The starting design is a 79-residue minibinder aimed at a regulatory phage Cox family protein from Shewanella. Every structure and binding outcome here is a computer prediction, not a laboratory measurement.

Target: MSPFAYQIASPYVSYEEFARVSGIPLNTIRAMAKEGRLPTRPKNRPKDKPLINMLALANEAAANATPN

Starting binder: SEEYKGLSLEELIEKAIEKIERILRENPDTPDNVALRILLEQLQRAAEEGGEFSAETVLQILDAADKLDAKNKAARAAQ

The binder's second helix lays V34, A35, I38 and L39 across a hydrophobic target patch that includes P11, V13, F18, V21 and M54. At its edge, binder E41 forms a salt bridge with target R20. The binder's third helix runs along the target helix carrying L55 to A62.

## Step 1: L39W/T57S

Problem: Would L39W/T57S be expected to mature affinity?

Solution: No, predicted affinity erodes badly. Binder L39 rests against target P11 and M54, while T57 only grazes A9 to P11. The variant has no reliable docked position. Tryptophan may be too bulky, but either change could be responsible.

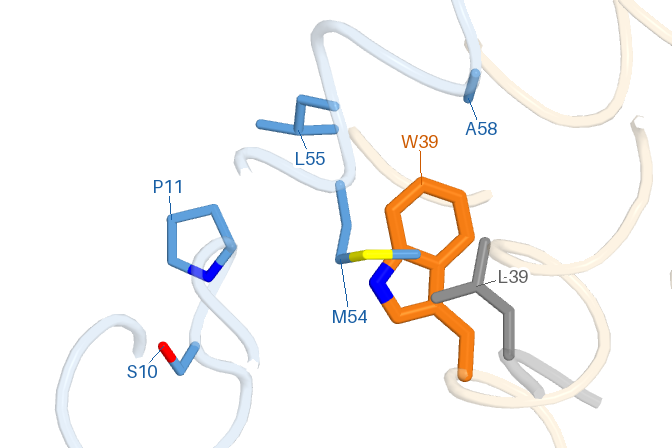
L39W near target P11, M54 and L55, with the old side chain gray, the new one orange and target residues blue. Dashes in these pictures mark polar contacts in a single prediction; the description keeps to bonds found in a majority of the models.

## Step 2: I38L/K67E

Problem: Does I38L/K67E tend to improve or spoil predicted binding?

Solution: It spoils it severely, leaving no trustworthy pose. Binder I38 nestles among target V13, F18, V21 and M54, whereas K67 merely brushes A62. The differently branched side chain and the charge reversal arrive together, so their effects cannot be separated.

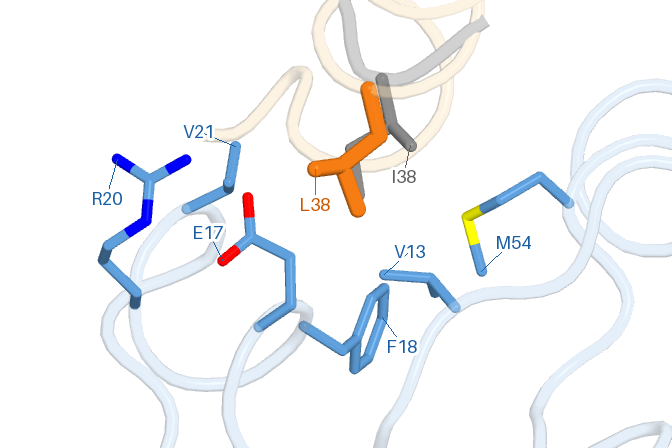
I38L overlaid on the earlier pose, among target V13, F18, V21 and M54.

## Step 3: F53Y

Problem: If F53Y were the only difference from the current lead, would predicted binding remain the same?

Solution: Yes, roughly. Either ring in this binder loop leans on target P11, and the added hydroxyl appears to contribute little. The lead keeps phenylalanine.

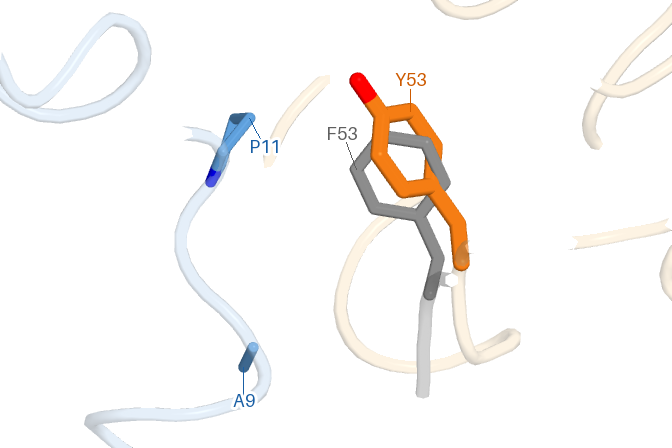
F53Y beside target A9 and P11.

## Step 4: A64D

Problem: What happens to modelled affinity when A64D is introduced?

Solution: It falls sharply, and the complex becomes uncertain. Binder A64 lies just off target L55, A58, N59 and A62. That surface is mostly nonpolar, so aspartate would probably shed water without finding a compensating charge.

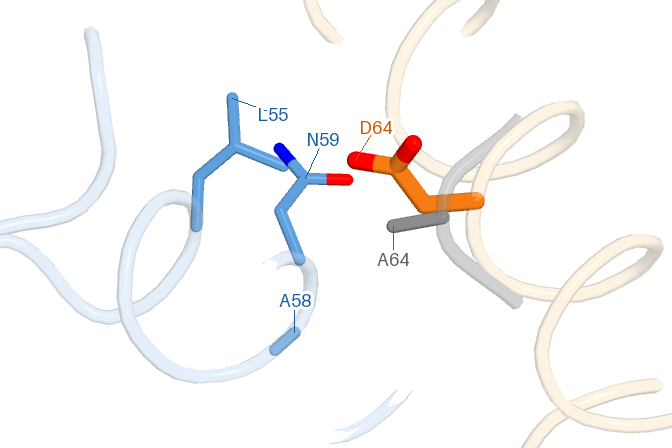
A64D overlaid on the earlier pose, facing target L55, A58 and N59.

## Step 5: I61F

Problem: What impact does I61F have on computed binding strength?

Solution: It decreases greatly, with no convincing docking. Binder I61 only skims target P11 and L55, so lost contacts explain little. A rigid ring may crowd the interface or disturb the binder's own packing.

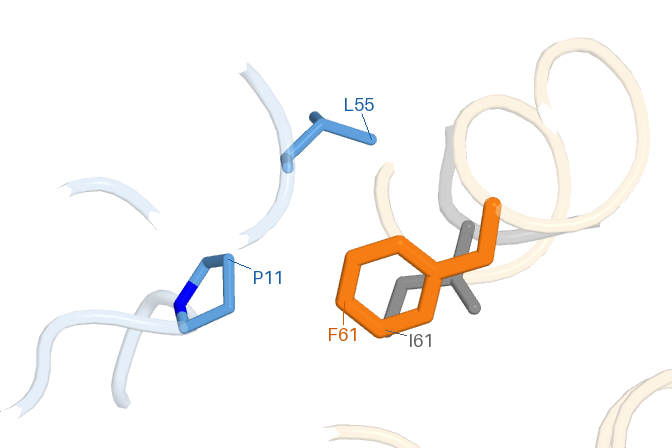
I61F near target P11 and L55.

## Step 6: V34I

Problem: Is the V34I variant predicted to bind less or more avidly than the current lead?

Solution: More avidly. Both side chains meet target F18 and S22, and isoleucine's extra carbon plausibly fills that space more snugly. Binder K71 loses its touch on target A65, but V34I carries forward.

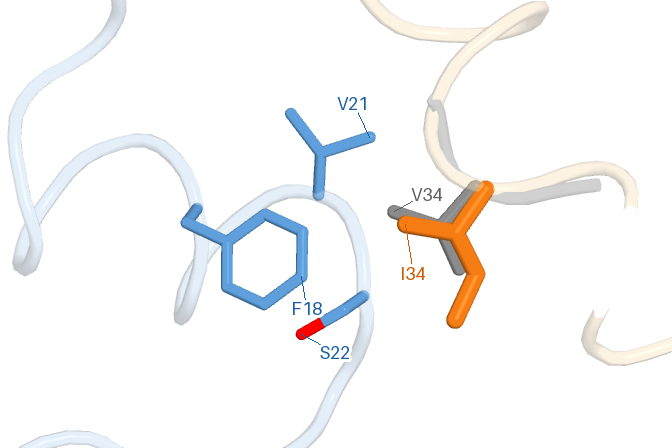
V34I beside target F18, V21 and S22.

## Step 7: I61D

Problem: Does I61D count as an affinity-maturing change in the prediction?

Solution: No, it erodes affinity drastically, and no dependable pose emerges. It puts a charge where isoleucine lightly met target P11 and L55. Together with I61F, this suggests that the position needs an aliphatic side chain of moderate size.

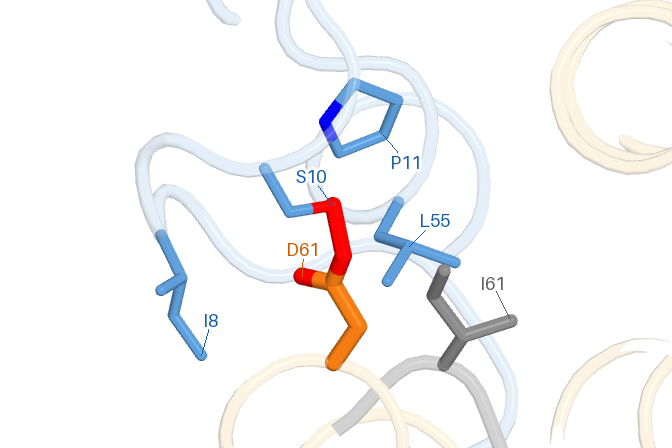
I61D near target I8, P11 and L55.

## Step 8: T57N

Problem: Is T57N expected to improve or spoil binding?

Solution: It tends to spoil it. In the current lead, binder T57 hydrogen-bonds to the backbone of target A9 and sits against A9 and P11. Asparagine gives that up and only grazes S10, probably because it lacks threonine's compact, branched shape.

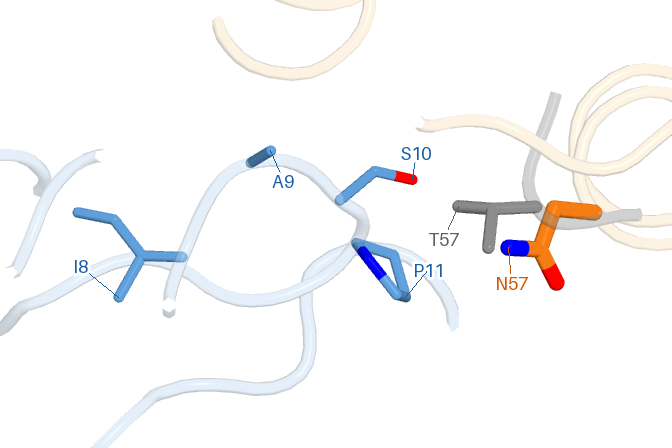
T57N alongside target I8 to P11.

## Step 9: I38V/E52G

Problem: With I38V/E52G as the only difference, would computed binding stay the same?

Solution: No, it would increase, and both changes join the lead. Binder V38 keeps isoleucine's partners, target V13, F18, V21 and M54. Loop position 52 remains in faint contact near target Y6, while binder Q42 gains contact with V13. A smaller side chain or a more flexible loop might let the binder settle, but neither change is tested alone.

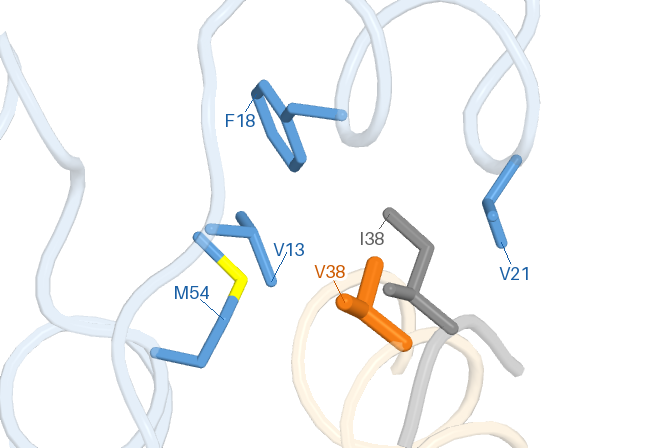
I38V among target V13, F18, V21 and M54.

## Step 10: V38G

Problem: What does V38G do to predicted affinity?

Solution: Affinity holds about steady, although glycine retains only a trace of contact with target V21 and M54. A new backbone hydrogen bond between binder G52 and target A9 may compensate, but the contacts do not fully explain the tolerance. Valine stays.

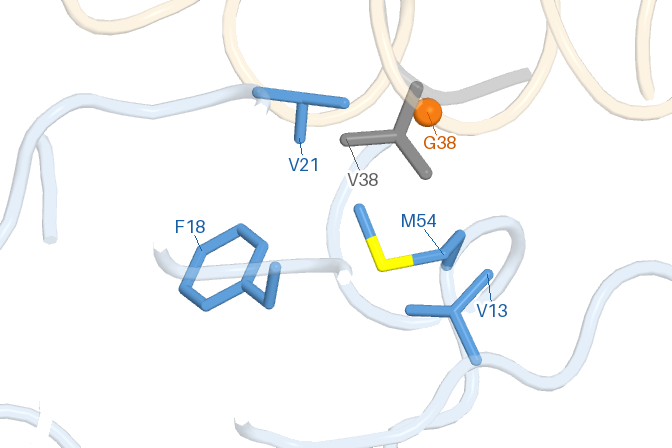
V38G facing target V13, F18, V21 and M54.

## Step 11: Q60V

Problem: How does Q60V affect modelled binding strength?

Solution: It is essentially unaffected. Binder Q60 rests on target L55, while valine just reaches N59. Binder T57 picks up L55 instead, perhaps covering the loss. The lead is unchanged.

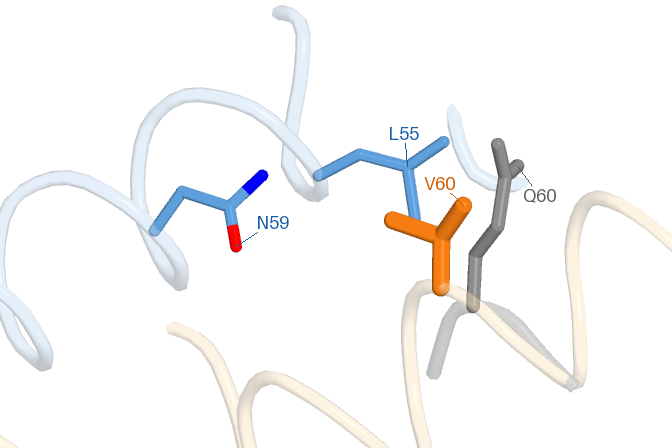
Q60V near target L55 and N59.

## Step 12: I34V/L39F

Problem: Should the I34V/L39F variant bind less or more avidly than the current lead?

Solution: Less avidly, by prediction. Binder V34 still meets target F18 and S22, and F39 extends beyond P11 and M54 to L55 and A58. However, binder V38 and Q42 both lose target V13. The ring may wedge the helix away, though undoing V34I could also account for the decline.

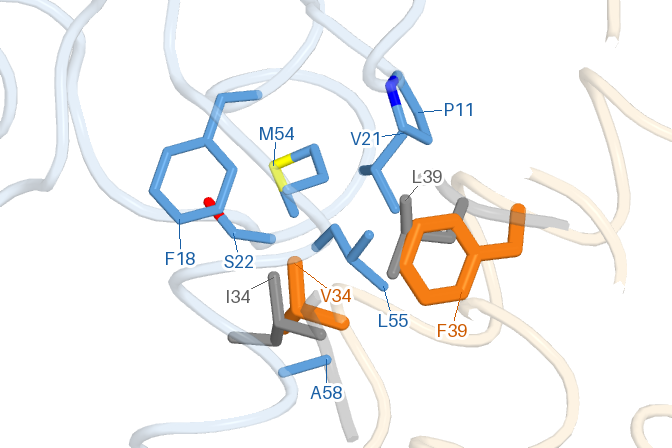
I34V/L39F against target P11, F18, S22, M54, L55 and A58.

## Step 13: T57S

Problem: Would T57S be considered affinity-maturing in the model?

Solution: No, it erodes affinity. Binder T57 leans on target P11, whereas serine makes no lasting contact. Serine retains the hydroxyl, so threonine's methyl group seems to matter, in keeping with T57N.

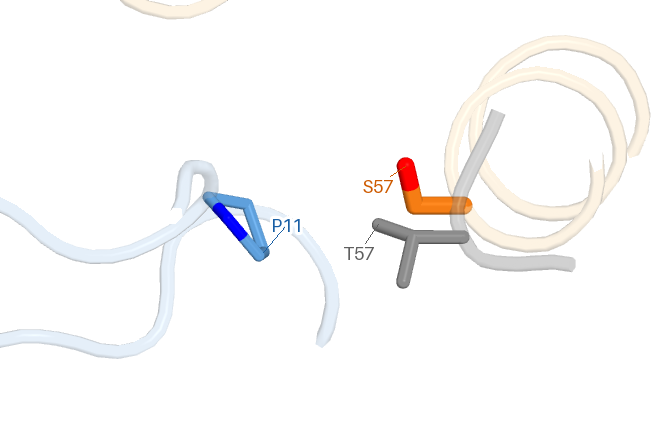
T57S beside target P11.

## Step 14: A64V

Problem: Does A64V help or harm predicted binding?

Solution: It helps, and the lead adopts it. Alanine hardly reached the target helix, but valine settles against A58 and N59, apparently filling a shallow gap. Elsewhere, binder R45 gains a hydrogen bond to the backbone of target Q7 and no longer lies near the similarly charged R20.

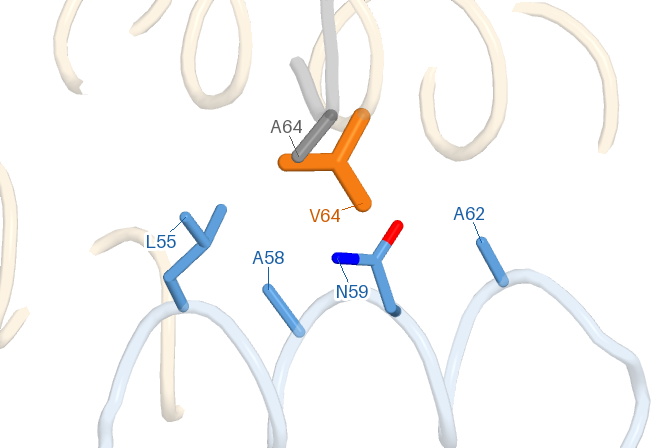
A64V facing target L55, A58, N59 and A62.

## Step 15: V64K

Problem: If V64K alone were added, would modelled binding remain the same?

Solution: No, it would decrease steeply. Lysine touches and hydrogen-bonds to target N59 but abandons A58. The new bond probably cannot repay the cost of replacing snug nonpolar contact with a long, charged chain.

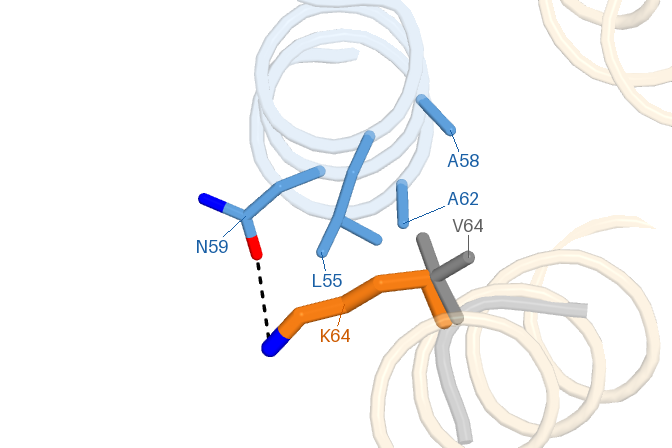
V64K near target A58 and N59.

## Step 16: Q42V

Problem: What happens to computed affinity with Q42V?

Solution: It falls. Binder Q42 hydrogen-bonds to the backbone of target S10 and lies against S10 and V13. Valine is shorter, has no polar group and scarcely reaches either. Binder R45 also loses its bond to target Q7, suggesting that this whole edge loosens.

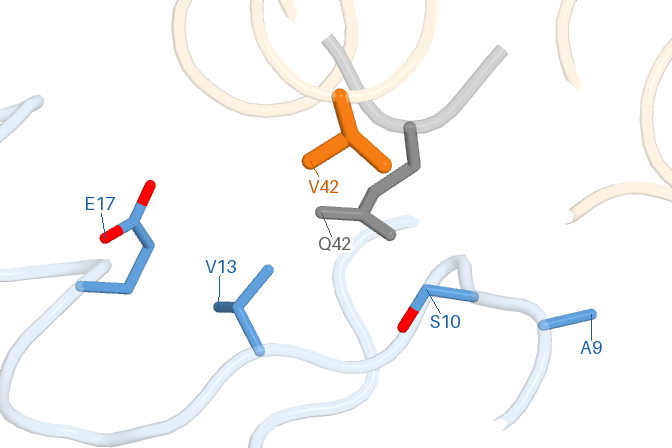
Q42V near target A9, S10, V13 and E17.

## Step 17: V64W

Problem: What is the expected impact of V64W on binding strength?

Solution: It decreases dramatically, leaving no credible pose. The space where valine meets target A58 and N59 is likely too shallow for tryptophan.

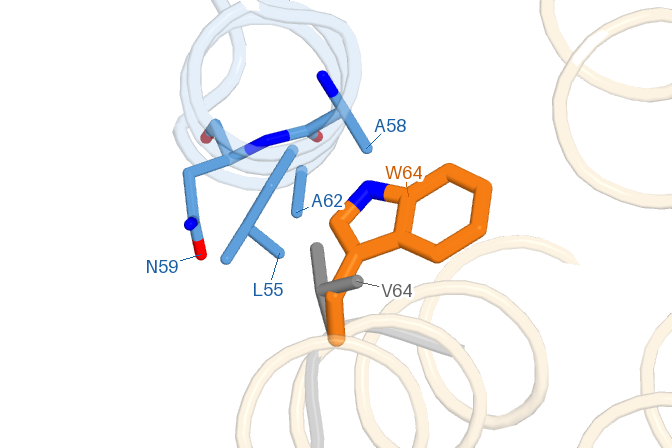
V64W overlaid on the earlier pose, against target L55, A58, N59 and A62.

## What this target wants

The best design is the lead from step 14, carrying V34I/I38V/E52G/A64V. It is predicted to bind far better than the start, with a confidently modelled interface.

Final binder: SEEYKGLSLEELIEKAIEKIERILRENPDTPDNIALRVLLEQLQRAAEEGGGFSAETVLQILDVADKLDAKNKAARAAQ

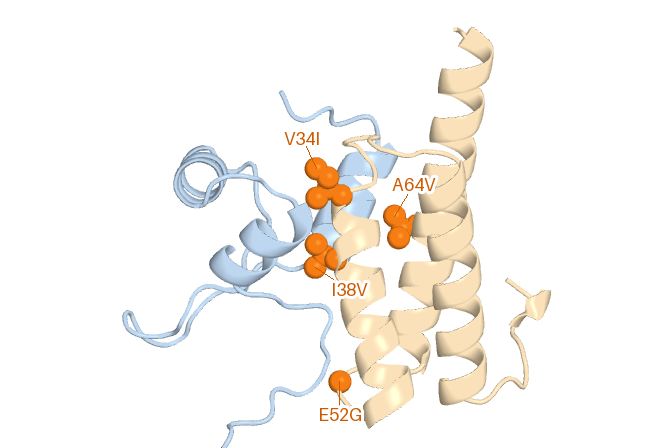
The final complex, with the target pale blue, the binder pale orange and the changed side chains as orange spheres.

The predictions favor modest aliphatic side chains on the target's hydrophobic surfaces: binder I34 on target F18, L39 on P11 and M54, and V64 on A58 and N59. Binder V38 covers the central patch, although glycine is tolerated there. Its pairing with G52 is favored, with the credit unresolved.

Along the target's Q7 to P11 loop, the models favor binder Q42 for its backbone hydrogen bond and T57 for its fit against P11, with R45 also bonding to the backbone. Binder position 53 accepts phenylalanine or tyrosine, and 60 accepts glutamine or valine.

The predictions argue against charges or large rings at binder positions 61 and 64, even though the starting residues there scarcely touch the target. Aromatics at 39 also look risky, though they were only tried alongside other changes.